# Mutating a minibinder against an SgcJ/EcaC family oxidoreductase

The target, an SgcJ/EcaC family oxidoreductase from Rhodobacterales: MNRICRTALAAAVVLQAATPVLADTGEMEAAQARWEAAFAAGDGAAAAADVFTEDARLLPPGAPVVEGREAIAAYWQGGWDAGVKDLKLGLIAVDRPSDDTMIETGTWTVTVPTEDGSTMEVSGKALVIWKKEADGVWRMAQDMWNGDS

The starting minibinder, 92 residues long: MRREEVLEEMARKAVEFVEKEFDEILALIAEKKLSKEDVKKKKKRLYKAGKSFIGMLDFIASLSNDDKFYDQIKYLIKKYKKKFEKILKEVE

Backbone model:
């Protein structure tokens, strides 16, 4: 009797501790939606100002670090000018080391144009550090990604 | 159908675009029918096209995991930076 009750109580405590992490995804999903919308708008200067911190860094595969809003604006504008579209973000996990920091482990897909006028989906994963700035807006401070294959 | 084949075609189209842009500007300069303001506008357009081209190629590379493709993109960037610098000297 008493051993079964204590075991069940310990299991309940462990389950409750895991629940708060899942409940925190709403802010991350809203921030992801803002980035998806900025991606769809295709304006590099606006995206760099609205969705990235002033001293943000991009860590793309196969290339040097992209630092600061001017360079970041040019980077994304280049991709949109090349026809990359349809960013869709997925969420694997979010960690909250503080009230103003979220660490995203996420997935992404984009489409690229093909020669025959159709599109191809490209997918990957990302590690993103988000900061809540003084205006209450979550912006990307560091964005590292690579493809799935 | 391969991802890198699609990405290579995107890079080829970016090269074609920037070459056409360079050729148009050079042809207009060779005709000597541009005002001082037109030359300034063409130089600004040339700078913008060059930065956009580099951004295009870096972004295209970021969609790949292939080191040989990264090397191809770096080579294209280096080649066209040199061509861009040469063209800027000719419009002076």
């Amino acid at each position: 009797m008493n051993r079964i009750c204590r075991t069940a109580l310990a299991a309940a405590v462990v389950l409750q501790a895991a629940t708060p992490v899942l409940a925190d995804t709403g802010e991350m999903e809203a921030a992801q939606a803002r980035w998806e919308a900025a991606f769809a708008a295709g304006d590099g200067a606006a995206a760099a100002a609205d969705v990235f911190t002033e001293d943000a860094r991009l860590l793309p595969p196969g290339a040097p670090v992209v630092e600061g809003r001017e360079a970041i604006a040019a980077y994304w504008q280049g991709g949109w000018d090349a026809g990359v579209k349809d960013l869709k973000l997925g969420l694997i996990a979010v960690d909250r080391p503080s009230d103003d920091t979220m660490i995203e482990t996420g997935t992404w897909t984009v489409t690229v144009p093909t020669e025959d006028g159709s599109t191809m989906e490209v997918s990957g994963k990302a590690l993103v550090i988000w900061k809540k700035e003084a205006d209450g807006v979550w912006r990307m401070a560091q964005d590292m990604w690579n493809g799935d294959s | 159908m391969r991802r890198e084949e699609v990405l290579e075609e995107m890079a080829r189209k970016a090269v074609e675009f920037v070459e056409k842009e360079f050729d148009e500007i050079l042809a207009l300069i060779a005709e000597k029918k541009l005002s001082k303001e037109d030359v300034k506008k063409k130089k600004k357009r040339l700078y913008k096209a060059g930065k956009s081209f580099i951004g295009m190629l870096d972004f295209i590379a970021s969609l790949s995991n292939d080191d040989k493709f990264y090397d191809q993109i770096k080579y294209l960037i280096k080649k066209y930076k040199k061509k861009f610098e040469k063209i800027l000297k000719e419009v002076e």

The site on the target included a helical stretch (Y75, W76, G78, G79, D81, A82), strand residues (V112, P113, T114, M120, V122) and loop residues (P61, G62, V84, E115, S149). Much of this surface is nonpolar, although D81 and E115 are acidic.

The binder's first helix lay mainly against the strands and its second against the helical stretch, while the following loop reached target S149. All structures and binding outcomes described here were computed rather than measured. Each candidate was built on the running best, initially the starting design, and compared with it.

## Candidate 1: S64I

With S64I introduced, the predicted verdict for binding was a large impairment. Binder S64, in the loop after helix 2, had only grazed target P61, yet the mutant could not be placed reliably on the target. So slight a contact does not explain this; the loop may have accommodated a branched, nonpolar side chain poorly.

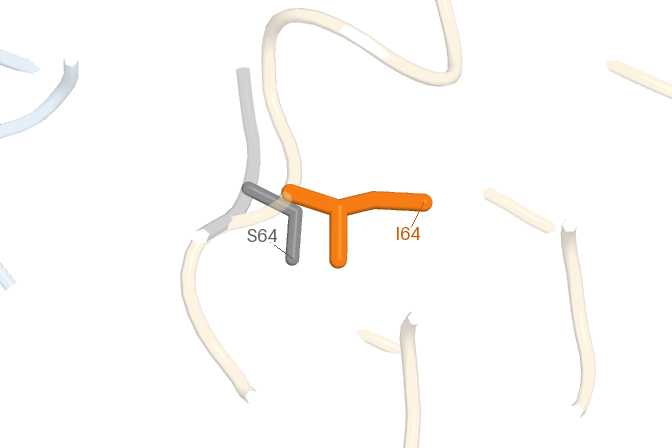
Close-up of S64I, with the old side chain gray and the new one orange; target residues, blue in these views, are too distant to appear here. In every panel, a dashed line is a polar contact in that particular model; the description keeps to bonds found in a majority of the models.

## Candidate 2: S52K

Once S52K was introduced, the design became a tighter predicted binder and the new running best. In helix 2, serine had hydrogen-bonded to target D81, whereas lysine rested against that residue. A long, positive side chain plausibly suited the acidic neighbour, although no salt bridge was seen.

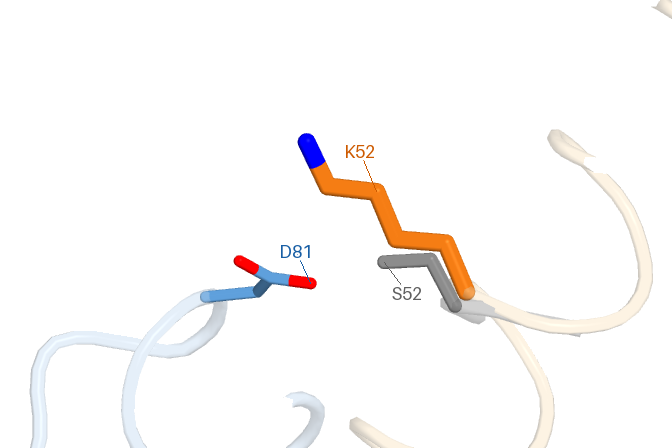
S52K beside target D81.

## Candidate 3: R2K+L63P+N65F

Under R2K+L63P+N65F, the modelled interaction was strongly disfavoured, and no dependable binding arrangement emerged. Binder R2 had brushed target M120, L63 had lain against target W108 and V122, and N65 had hydrogen-bonded to the target backbone at G147 and S149. Proline can disrupt helices and phenylalanine cannot replace those side-chain bonds, but neither effect was isolated.

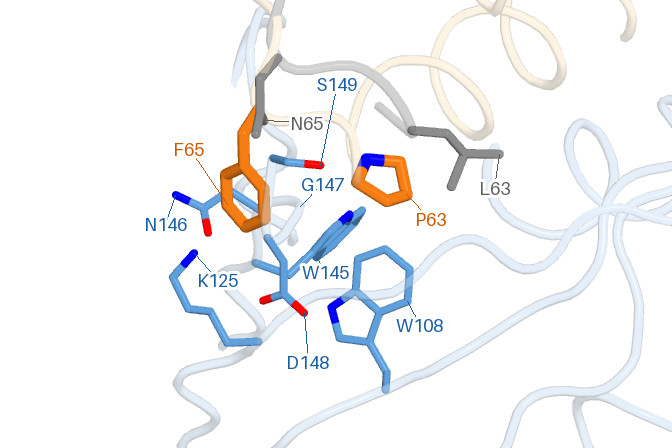
N65F and L63P laid onto the earlier pose, with target W108, K125 and W145 through S149.

## Candidate 4: S62T

The S62T variant was predicted to bind far worse. This helix 2 position kept its hydrogen bond to target Y75, but its packing shifted from target P61 and W145 to P60 and Y75. Neighbouring binder L63 also lost its hold on target W108 and V122. Threonine's extra methyl group may have crowded the site and displaced the helix end.

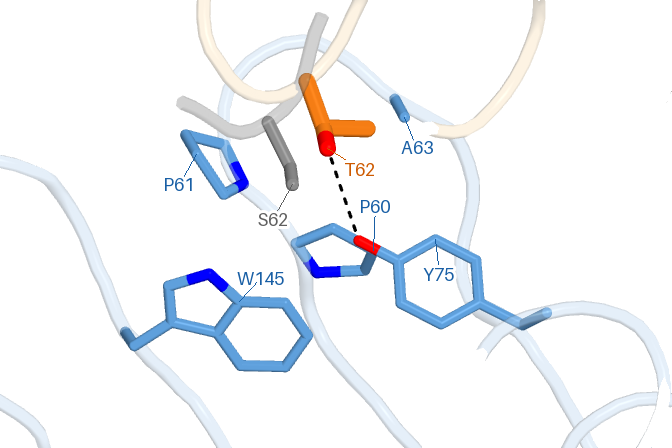
S62T among target P60, P61, A63, Y75 and W145.

## Candidate 5: R3K

With R3K, predicted binding went up, and the mutation joined S52K in the running best. Like arginine, this helix 1 lysine lay against target M120 and V122 and hydrogen-bonded to the backbone of target S149. Both offer a nonpolar stem and a hydrogen-bonding tip, so the contacts left the gain unexplained.

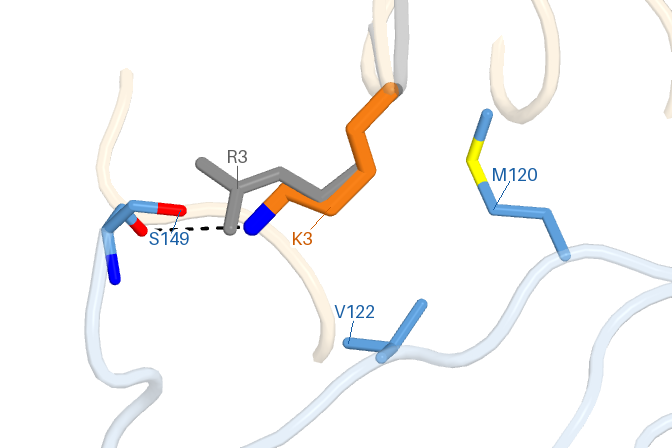
R3K with target M120, V122 and S149.

## Candidate 6: L46T+L57M+K68E

When L46T+L57M+K68E was introduced, the computed verdict was essentially no change, and the mutations were not kept. Binder positions 46 and 57 in helix 2 and 68 in helix 3 made no persistent target contact before or after, consistent with that result.

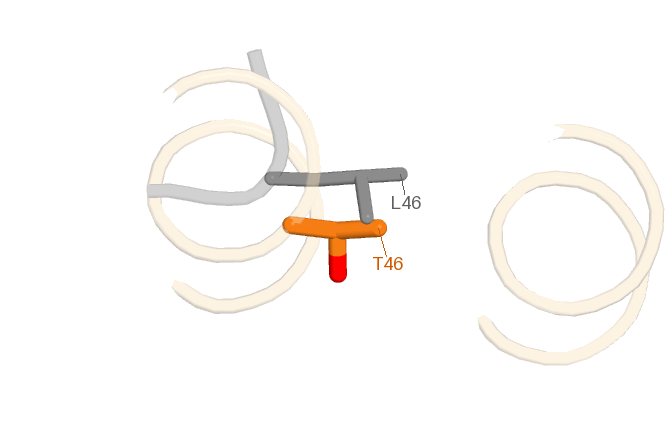
L46T, with no target residue near enough to draw.

## Candidate 7: N65S

Once N65S was made, predicted binding became neither clearly tighter nor weaker, so the running best stood. The loop asparagine had hydrogen-bonded to the target backbone at G147 and S149, while serine reached only S149. The bond to target G147 therefore appeared dispensable.

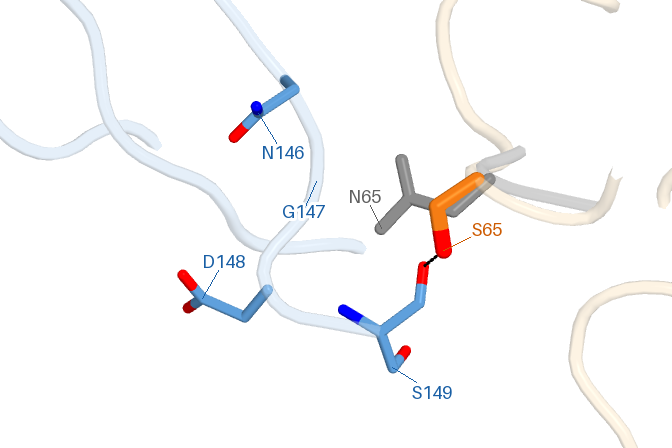
N65S alongside target N146, G147, D148 and S149.

## Candidate 8: M1R+F59R+Y70K

Under M1R+F59R+Y70K, interaction was predicted to be heavily disfavoured, with no convincing placement of the binder. Binder F59, in helix 2, had nestled among target Y75, W76, G78, G79 and V84. Binder Y70 had met target G62, and M1 had skimmed target M120. Putting a charge into F59's nonpolar surroundings was a likely cause, though the other mutations may have contributed.

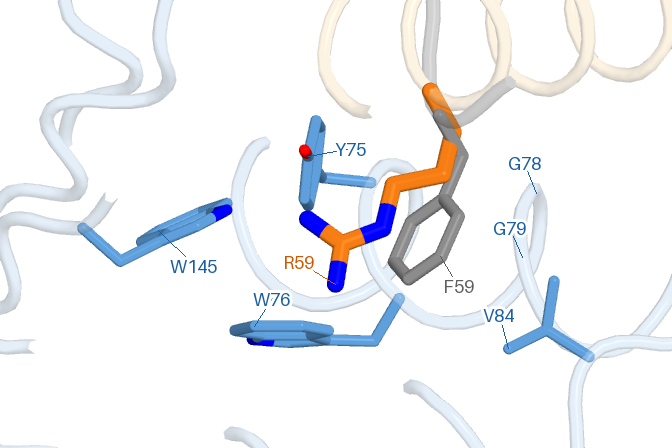
F59R laid onto the earlier pose, with target Y75, W76, G78, G79, V84 and W145.

## Candidate 9: M56N

The M56N variant bound worse in the prediction. Methionine in helix 2 had pressed against target D81 and A82, but asparagine only brushed target G78 and D81. The shorter, polar side chain probably could not supply the same nonpolar cover for target A82.

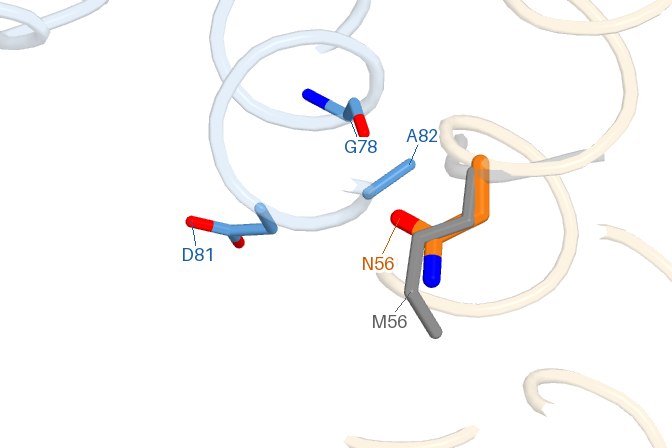
M56N facing target G78, D81 and A82.

## Candidate 10: R12K+K51T+S62G

With R12K+K51T+S62G, expected binding stayed roughly put, and the candidate was not carried forward. Binder positions 12 and 51 had no lasting target contact in either design. Glycine at 62 gave up the hydrogen bond to target Y75 and only lightly touched target P61, Y75 and W145. Since threonine had kept that bond and fared badly, small size seemed to matter more here.

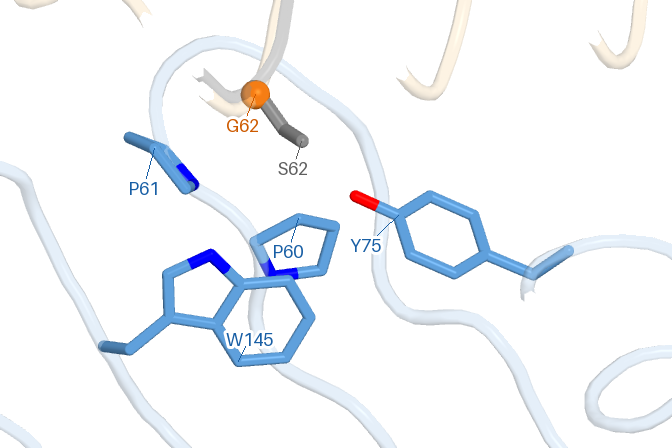
S62G with target P60, P61, Y75 and W145.

## Candidate 11: K44A+S62G+N65S

With K44A+S62G+N65S introduced, the predicted verdict was improvement, and all three entered the running best. Binder position 44 remained without stable target contact, binder G62 grazed target P61, and binder S65 formed a backbone-to-backbone hydrogen bond with target S149. Elsewhere, binder K3 gained a hydrogen bond to target S149, L7 settled against target V112, and Y70 hydrogen-bonded to the backbone of target G62.

The smaller side chains may have let the binder seat differently. However, S62G and N65S had each appeared in a neutral candidate and K44A was never tested alone, so no single mutation could take the credit.

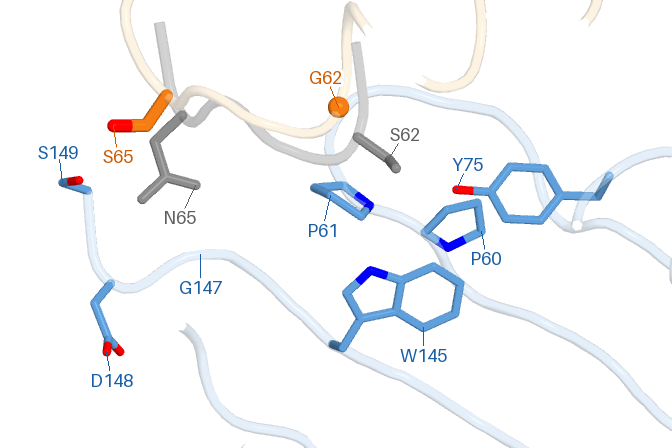
N65S and S62G with target P60, P61, Y75, W145 and G147 through S149.

## Candidate 12: M10F+L63Y+S65Y

Once M10F+L63Y+S65Y was introduced, the design became a far weaker predicted binder, without a well-defined position on the target. Binder M10 had fitted against target A82, V112 and P113, L63 had lightly touched target V84, V112, V122 and S149, and S65 had bonded to target S149. The aromatic rings may have been too bulky, but their effects could not be separated.

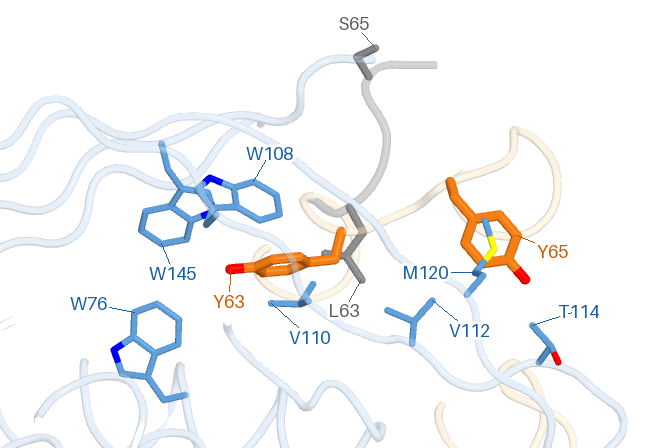
L63Y and S65Y with target W76, W108, V110, V112, T114, M120 and W145.

## Candidate 13: F59H

Under F59H, the computed interaction was strongly disfavoured. Phenylalanine had sat among target Y75, W76, G78, G79 and V84, and histidine yielded no trustworthy complex. Histidine is also aromatic but smaller and more polar, suggesting that this patch needed a substantial hydrophobic ring.

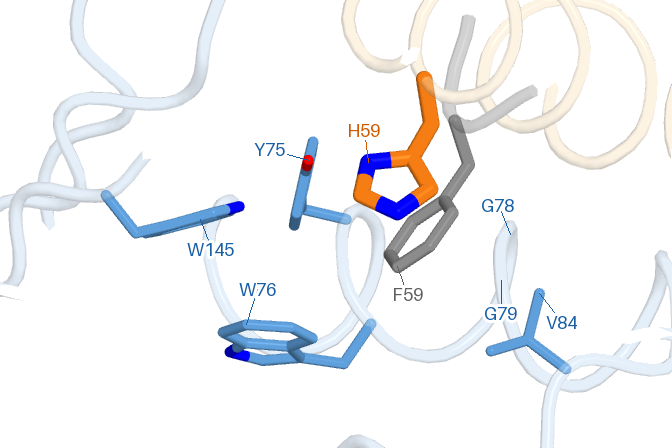
F59H laid onto the earlier pose, with target Y75, W76, G78, G79, V84 and W145.

## Candidate 14: G55S

The G55S variant was predicted to bind about as well and was not kept. Glycine in helix 2 had skimmed target G78, and serine also brushed target A74. Packing against target G78 passed from binder F59 to M56, apparently an even trade.

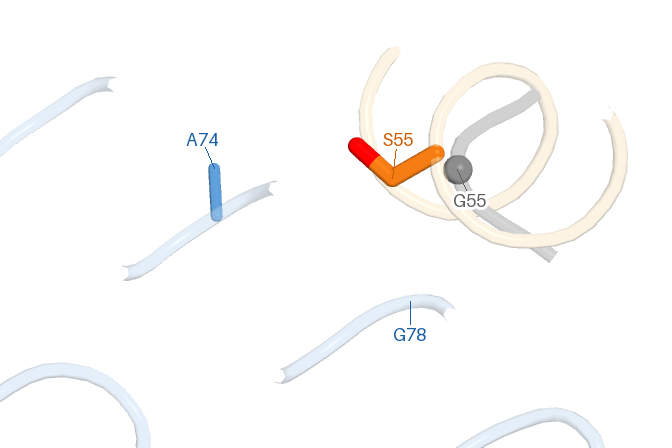
G55S near target A74 and G78.

## Candidate 15: E9D+K13R+K52F

With E9D+K13R+K52F, modelled binding went down sharply. Binder D9 remained a negative charge beside target E115, and R13 made new, faint contact with target P113 and E115. Binder position 52 left target D81 for A74 and Q77. Binder M56 replaced F59 against target G78, and L63 gained packing with target V122. Losing the lysine beside target D81 was a plausible cause, though not an isolated one.

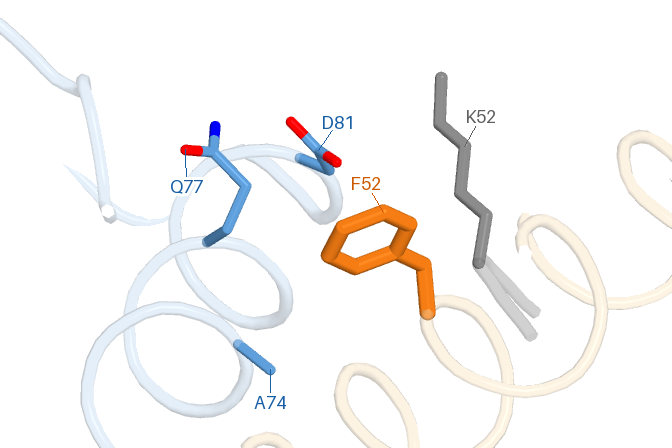
K52F with target A74, Q77 and D81.

## Candidate 16: M10F+K52I+F59L

When M10F+K52I+F59L was introduced, the predicted verdict was severe impairment, and the binder could not be positioned with confidence. The mutations enlarged the side chain facing target A82, V112 and P113, removed the charge beside target D81, and took away the ring against target Y75 and W76. All the replacements were hydrophobic, so that property alone seemed insufficient; which mutation mattered most remained unclear.

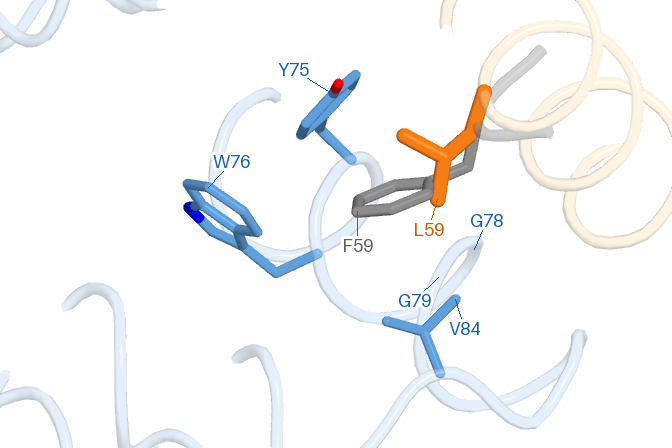
F59L laid onto the earlier pose, with target Y75, W76, G78, G79 and V84.

## Candidate 17: E9T

Once E9T was made, the design was neither a clearly tighter nor a weaker predicted binder, and the running best stood. Threonine in helix 1 kept contact with target E115 while removing the neighbouring negative charge. That apparent repulsion probably cost little.

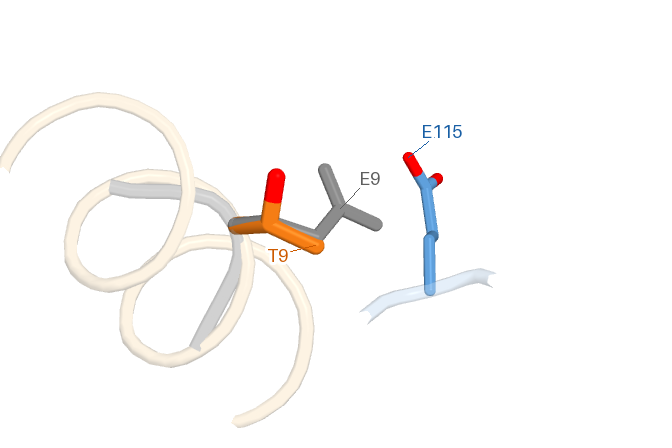
E9T beside target E115.

## The overall best design

Candidate 11 was the overall best, carrying R3K+K44A+S52K+S62G+N65S. It was predicted to bind far better than the starting design, and its interface was modelled with confidence.

Its sequence: MRKEEVLEEMARKAVEFVEKEFDEILALIAEKKLSKEDVKKKKARLYKAGKKFIGMLDFIAGLSSDDKFYDQIKYLIKKYKKKFEKILKEVE

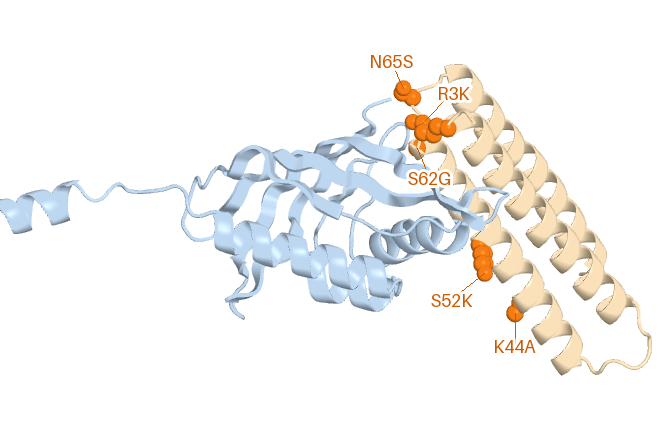
The whole final complex, with the target pale blue, the binder pale orange and the side chains that differ from the start as orange spheres.

## What this target wants from a binder

The predictions favoured a nonpolar core, with binder F59 against the patch around target Y75, W76 and V84, and binder M56 and I60 covering target A82. Binder V6, L7 and M10 extended the interface across the target's strands, although none was tested alone.

Around that core, they favoured lysine at binder position 3, reaching target M120, V122 and S149, and lysine at 52, beside target D81. Small residues at binder positions 62 and 65 did best, in combination with K44A. Binder S65 and Y70 supplied hydrogen bonds to the target backbone.

The predictions argued against histidine at binder position 59, asparagine at 56, threonine at 62 and isoleucine at 64. Proline at 63, arginine or leucine at 59, isoleucine at 52, and aromatic residues at 10, 52, 63 or 65 also warrant caution, though these fared poorly only alongside other mutations.